Substitutions in a minibinder against a DUF721 protein

The target is the DUF721 domain-containing protein from Candidatus Koribacter versatilis.

Target sequence: MPPPEAPAFRCYNRFFARLEPVMEHVRQTLQQILVDAVRRAPAEDVPLLAWPLACGTAVSEKTRALAFENGELVVQVPDAAWRVQLLALAKEYLRHLSEITGGRVERLRFVLPGEMETR

Starting binder sequence: MSVEELEKEFNEISSEIKELKKEYGPRLMGNVKAIKTLFRLEGNVDRLEAKAMEELTEEEQEKAEKIIEGQNKIFAMIM

All structures and binding effects described here are computed, and none has been measured.

The first mutant changes binder Leu38 to Ala, Glu42 to Asp, Glu49 to Lys and Ile78 to Val. It is a far poorer predicted binder than the starting design, which remains the running best. No reliable complex emerges, so the explanation is an inference: shorter side chains may withdraw from target Leu30, Ile33 and Leu34, while Lys49 puts a positive charge where glutamate paired with target Arg27.

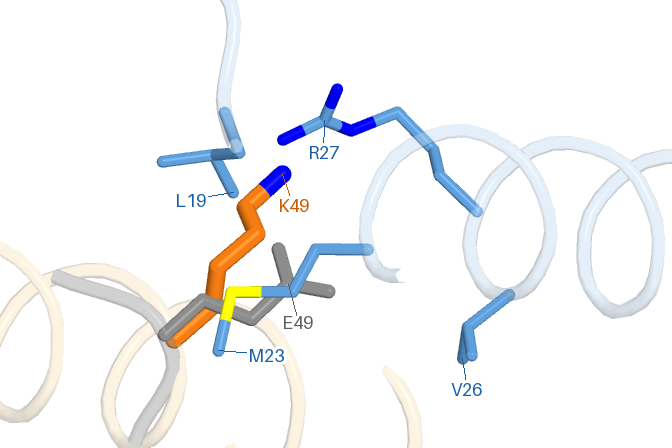
Glu49 to Lys is overlaid on the earlier pose near target Met23 and Arg27, with the old side chain gray, the new one orange and target residues blue. Dashes in these pictures mark polar contacts in a single prediction; a bond that most other predictions lack is treated as absent in the text.

Next, binder Leu38 goes to Ile, Met53 to Phe, Ile68 to Val and Glu69 to Tyr. Predicted affinity is much lower. Ile38 and Val68 keep their predecessors' partners, but Tyr69 only grazes target Val22, and Phe53 loses methionine's faint contact with target Leu19 and Glu20. These small differences hardly explain the drop.

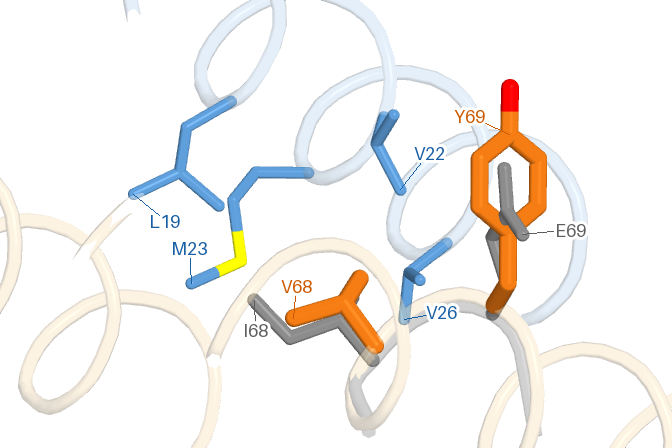
Ile68 to Val and Glu69 to Tyr are shown near target Val22 and Met23.

Changing binder Leu38 to Tyr, Glu65 to Tyr, Ile68 to Glu and Glu69 to Asp sends computed binding sharply down. The mutant cannot be placed with confidence. Ile68 lay against target Val22 and Met23, a nonpolar surface that probably accommodates a carboxylate poorly.

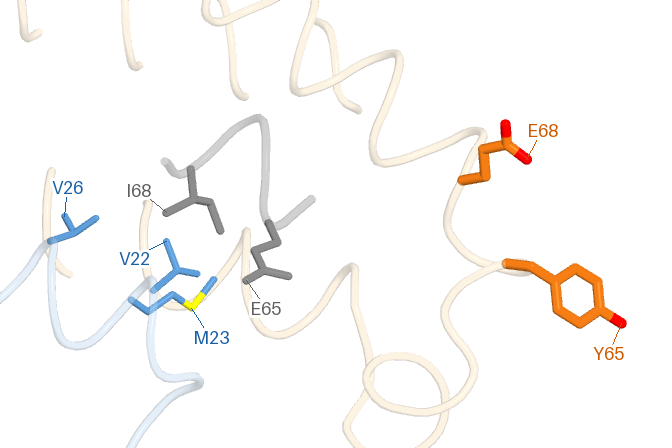
Ile68 to Glu and Glu65 to Tyr are overlaid on the earlier pose beside target Val22, Met23 and Val26.

With binder Gly30 to Tyr, Gly43 to His, Glu49 to Met and Gln61 to Lys, the predicted effect is strongly negative. His43 meets target Thr57 and Lys61 reaches target Leu19. However, loop position 30 loses its backbone hydrogen bond to target Ala37, and neutral Met49 cannot keep the salt bridge to target Arg27. Those losses may outweigh the added packing.

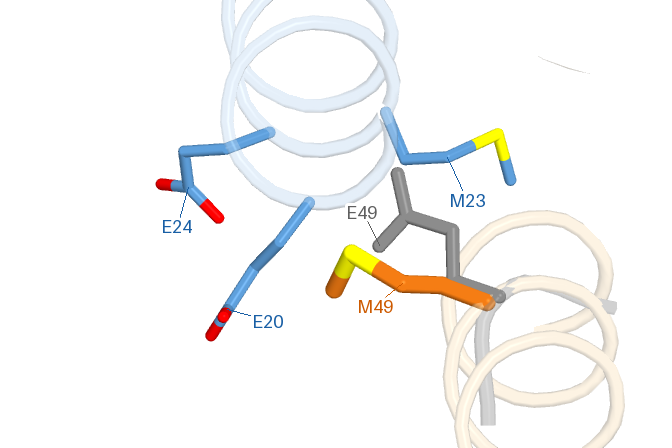
Glu49 to Met is shown with target Glu20, Met23 and Glu24.

A mutant taking binder Gly30 to Tyr, Lys36 to Tyr and Phe39 to Glu greatly underperforms in silico. Its position on the target is uncertain. Phe39 sat among target Leu34, Val38, Pro52 and Leu53, where burying a charge should be costly, and replacing the loop glycine may add to the harm.

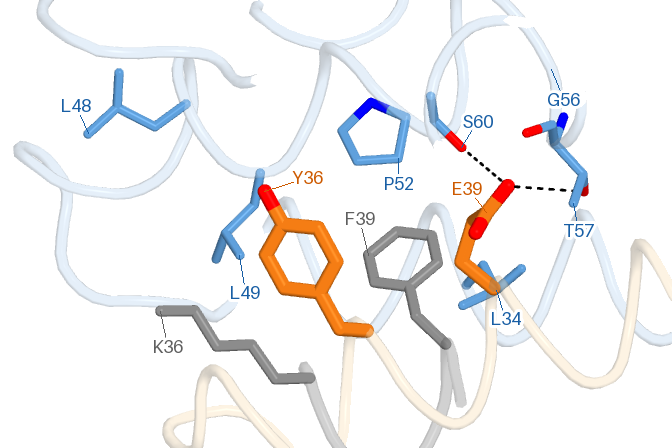
Phe39 to Glu and Lys36 to Tyr are shown with target Leu34, Leu49 and Pro52.

Binder Lys22 to Asn, Gly30 to Ser, Glu65 to Ile and Asn72 to Lys together give a much poorer predicted binder. Ile65 spreads over target Arg18, Leu19 and Val22, but Lys72 gives up the hydrogen bond to target Thr29. Even a small serine at 30 loses the backbone bond to target Ala37, suggesting that this loop benefits from glycine's conformational freedom.

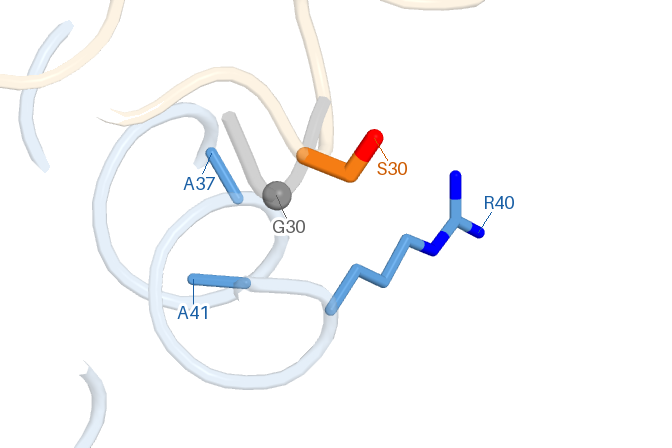
Gly30 to Ser is shown beside target Ala37, Arg40 and Ala41.

When binder Met53 goes to Lys, Asn72 to His and Phe75 to Asp, predicted affinity is lower. Lys53 rests against target Glu20, and His72 hydrogen bonds to target His25 instead of Thr29. Asp75 touches target Thr29 but abandons the ring's contacts with target Val26 and Leu30, a plausible cost in hydrophobic packing.

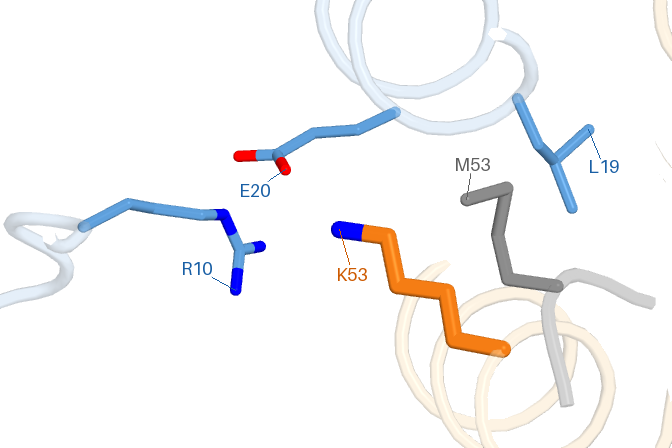
Met53 to Lys is shown with target Arg10, Leu19 and Glu20.

The next mutant combines binder Gly30 to Asp, Phe39 to Tyr and Gln61 to Arg. Computed binding goes down steeply. Tyr39 loses target Val38 but hydrogen bonds to the backbone of target Leu49, and Arg61 reaches target Leu19. Asp30 has no lasting contact, which makes it a suspect, since every mutant replacing Gly30 so far fares badly.

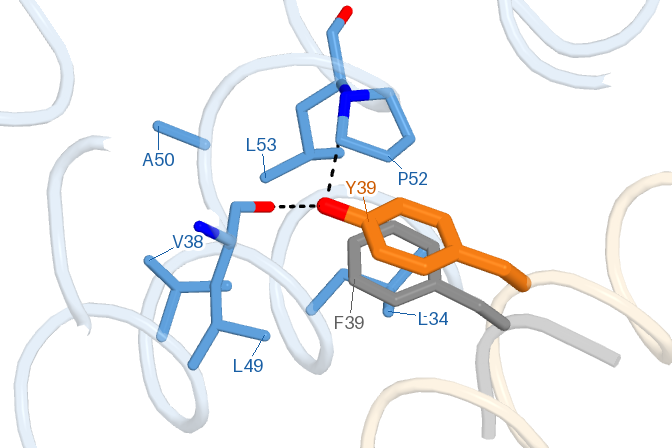
Phe39 to Tyr is shown among target Leu34, Val38, Leu49, Pro52 and Leu53.

For binder Phe39 to Pro, Glu49 to Tyr, Met53 to Glu and Glu65 to Asp, the predicted effect is large and negative. There is no dependable structure to inspect. Proline removes the aromatic ring and probably distorts the binder's second helix, while Tyr49 lacks the charge that complemented target Arg27.

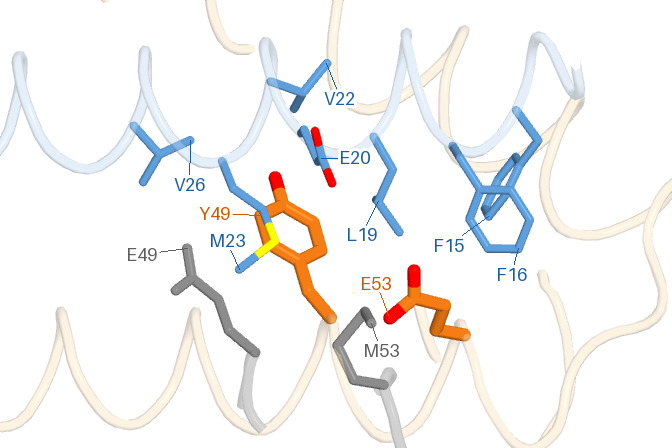
Glu49 to Tyr and Met53 to Glu are shown near target Leu19, Glu20 and Met23.

Still built on the starting design, a mutant with binder Leu38 to Phe, Ala52 to Val, Ile68 to Arg and Met79 to Trp underperforms in silico. The binder shifts, with Phe38 covering target Leu30, Ile33 and Leu34, and Val52 reaching target Phe15, Leu19 and Met23. Meanwhile, Arg68 only brushes target Met23 and Trp79 leaves target Ile33. Loosening the binder's third helix may cost more than the second helix gains.

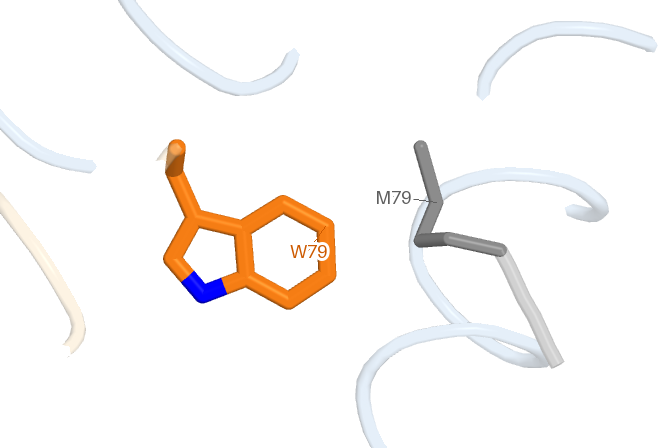
Met79 to Trp is shown with the old binder overlaid on the new pose and no target residue close enough to draw.

Changing binder Phe39 to Tyr, Glu42 to Arg, Val45 to Leu and Gln61 to Lys yields a better predicted binder. It becomes the running best, and all four substitutions carry forward. Tyr39 again combines ring packing with a hydrogen bond to the backbone of target Leu49. Arg42 keeps contact with target Leu30 and Leu34, while its long reach and donor groups allow hydrogen bonds to target Thr57 and the Pro52 backbone. Leu45 trades target Leu30 for Val26 and Arg27, and Lys61 meets target Leu19. Tyr39 and Lys61 also occur in losing mutants, so Arg42 and Leu45 are tempting explanations, but neither is tested alone.

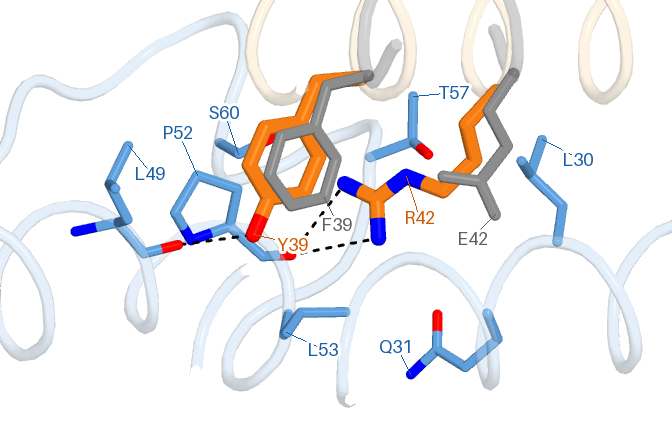
Phe39 to Tyr and Glu42 to Arg are shown with target Leu30, Leu49, Pro52 and Thr57.

On this background, binder Phe10 to Met, Tyr39 to Gln, Glu62 to Asp and Glu65 to Arg lower predicted affinity. Met10 lets go of target Val26, and Arg65 sits against the like-charged target Arg18. Gln39 preserves the bond to target Leu49 but loses target Leu53, hinting that a hydrogen bond cannot stand in for the ring.

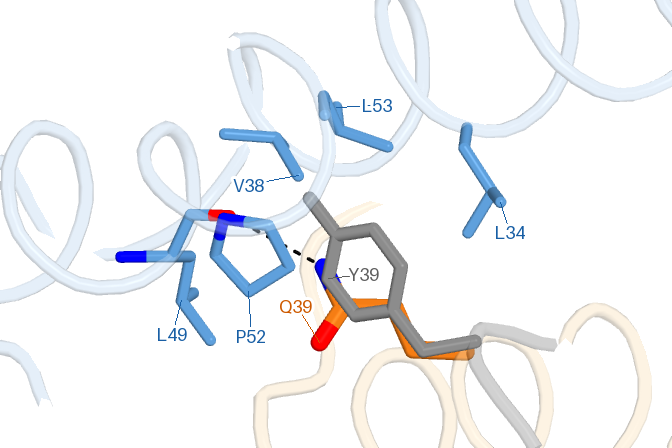
Tyr39 to Gln is shown among target Leu34, Leu49, Pro52 and Leu53.

With binder Val32 to His, Ile35 to Leu, Leu45 to Tyr and Ile68 to Leu, computed binding is about unchanged, and the running best stays. Leu35 keeps the same partners, and Tyr45 adds a hydrogen bond to the backbone of target Met23. His32 leaves target Asp45 and Leu49, and Leu68 leaves target Val22, so gains and losses may cancel.

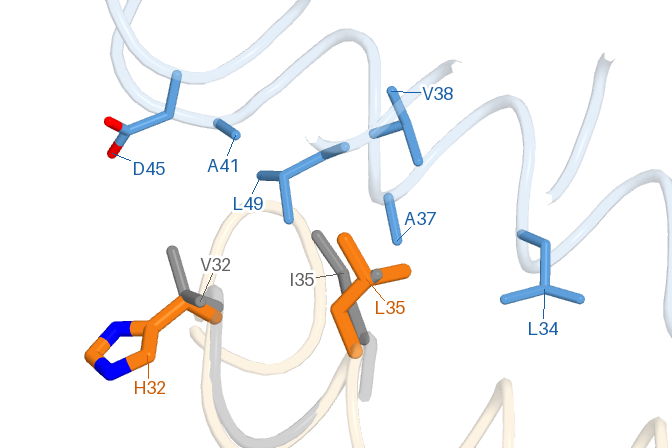
Ile35 to Leu and Val32 to His are shown near target Ala37, Val38, Asp45 and Leu49.

Binder Arg47 to Phe, Glu62 to Phe and Glu69 to Asp have a roughly neutral predicted effect and are not kept. Phe62 finds target Phe15 and Arg18, and Asp69 rests on target Val22. This packing may compensate for losing the salt bridge between binder Arg47 and target Glu61.

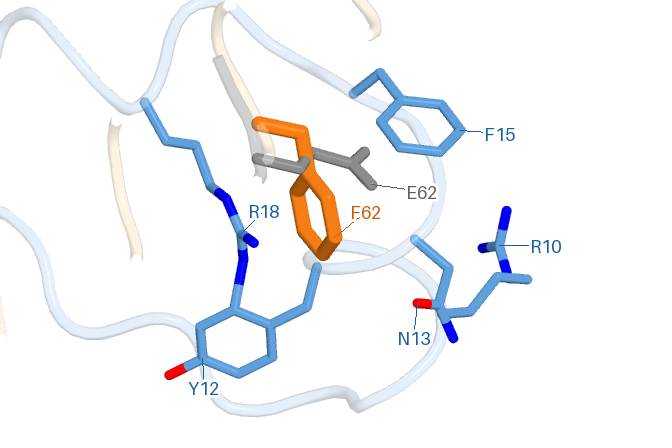
Glu62 to Phe is shown with target Asn13, Phe15 and Arg18.

When binder Ala34 goes to Phe, Met53 to Lys and Gly70 to Ser, predicted affinity is much higher. All three carry forward in the new running best. Position 53 moves from target Leu19 and Glu20 to Phe16, where lysine's long aliphatic stem can pack, and its backbone hydrogen bonds to target Asn13. Binder Leu38 and Leu41 also gain target Leu30. Phe34 and Ser70 make no sustained target contact, though they might influence the binder's own fold. Since Lys53 earlier appears in a losing mutant, the credit belongs to the combination.

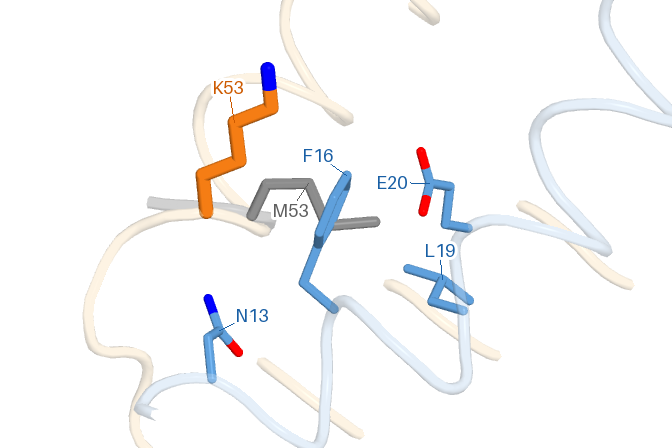
Met53 to Lys is shown beside target Asn13, Phe16, Leu19 and Glu20.

A mutant with binder Tyr39 to Arg, Ala64 to Pro, Glu65 to Ala and Ile78 to Leu underperforms in silico by a wide margin. Of tyrosine's partners, Arg39 retains only target Pro52. Ala65 loses both target Phe15 and the salt bridge that Glu65 now makes with target Arg18, and Pro64 may disrupt the binder's third helix.

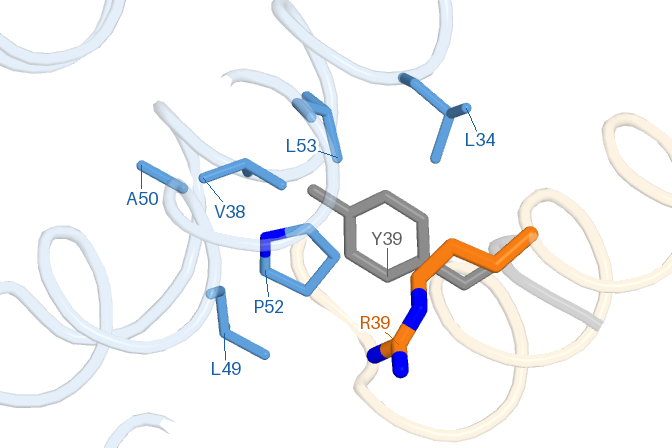
Tyr39 to Arg is shown among target Leu34, Leu49, Pro52 and Leu53.

After binder Met29 to Glu, Leu38 to Tyr and Tyr39 to Leu, computed binding goes down. Glu29 exchanges packing against target Asp36 and Ala37 for a salt bridge with target Arg40, and Tyr38 adds target Ile33. Leu39 loses target Leu53 and the bond to target Leu49, suggesting that hydrophobicity alone is insufficient here.

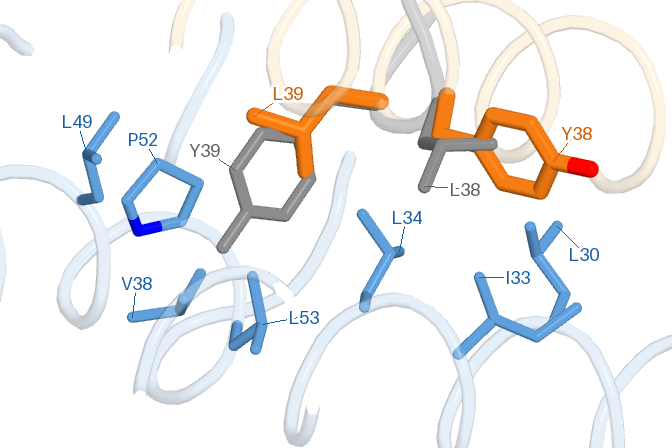
Tyr39 to Leu and Leu38 to Tyr are shown with target Ile33, Leu34, Leu49 and Pro52.

Binder Met29 to Pro, Gly43 to Lys, Arg47 to Lys and Ala52 to Ile leave predicted affinity about level, so the running best stands. Lys43 takes over the salt bridge to target Glu61 from position 47, and Ile52 adds target Phe15, Leu19 and Met23. Perhaps offsetting this, Pro29 trades target Asp36 and Ala37 for Arg40, and binder Arg42 loses its hydrogen bond to target Ser60.

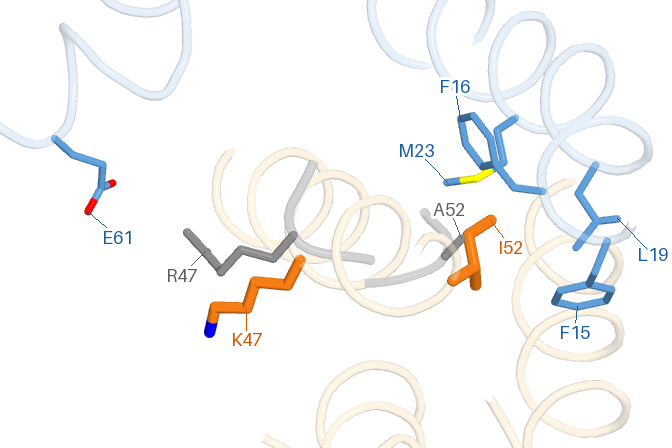
Ala52 to Ile and Arg47 to Lys are shown with target Phe15, Phe16, Leu19, Met23 and Glu61.

Combining binder Arg47 to Lys and Ala52 to Ile with Glu65 to Ile gives a comparable predicted binder, which is not adopted. Ile52 again broadens its packing, and Ile65 lies against target Phe15 and Leu19, but the salt bridges to target Arg18 and Glu61 disappear. Extra nonpolar contact seems only to balance the lost charge pairs.

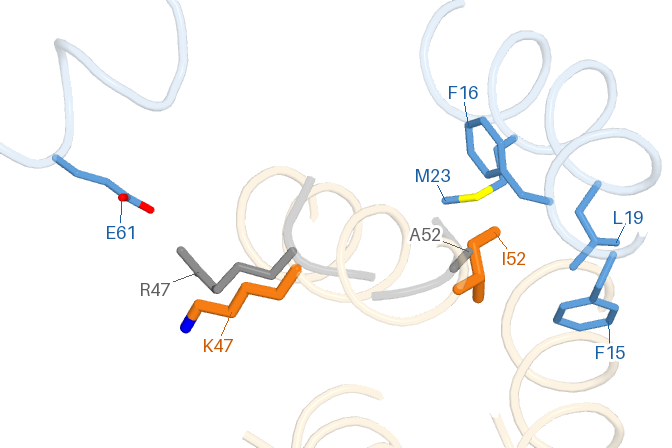
Ala52 to Ile and Arg47 to Lys are shown in this mutant with target Phe15, Leu19, Met23 and Glu61.

The overall best design carries Ala34 to Phe, Phe39 to Tyr, Glu42 to Arg, Val45 to Leu, Met53 to Lys, Gln61 to Lys and Gly70 to Ser. It is a far better predicted binder than the start, with a confidently modelled interface.

Its sequence: MSVEELEKEFNEISSEIKELKKEYGPRLMGNVKFIKTLYRLRGNLDRLEAKAKEELTEEEKEKAEKIIESQNKIFAMIM

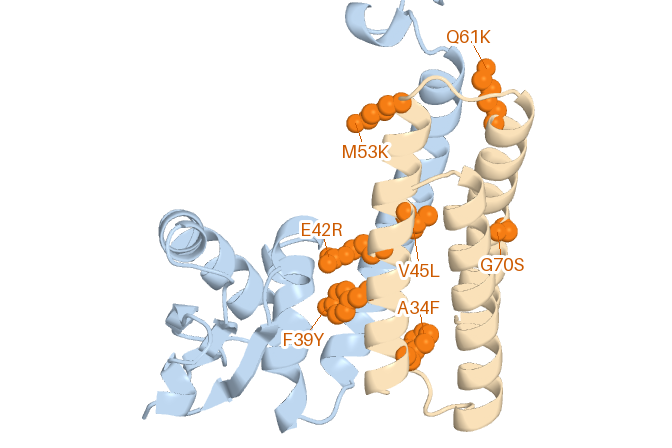
The whole final complex shows the target in pale blue and the binder in pale orange, with side chains that differ from the start as orange spheres.

Because the substitutions come in groups, preferences at single positions are inferences. The predictions favor an aromatic residue at binder position 39, where tyrosine packs against target Leu34, Pro52 and Leu53 and bonds to the target Leu49 backbone. Nearby, they favor a long hydrogen bond donor, Arg42, reaching target Pro52, Thr57 and Ser60. Hydrophobic side chains at binder positions 35, 38, 41, 45, 68 and 75 cover the target's nonpolar stripe from Leu19 to Val38. Binder Ala52 and Lys53 extend the interface to target Asn13 and Phe16, in a design that also holds Phe34 and Ser70.

Around this core, the favored design matches charges: binder Asp46 and Glu49 with target Arg27, binder Glu65 with target Arg18, and binder Arg47 with target Glu61. The last two pairs appear exchangeable for packing, without net gain. The predictions favor keeping binder Gly30 and Glu49, and avoiding charged residues at 39, 68 and 75, prolines within the helices, and added bulk that comes at the expense of existing contacts.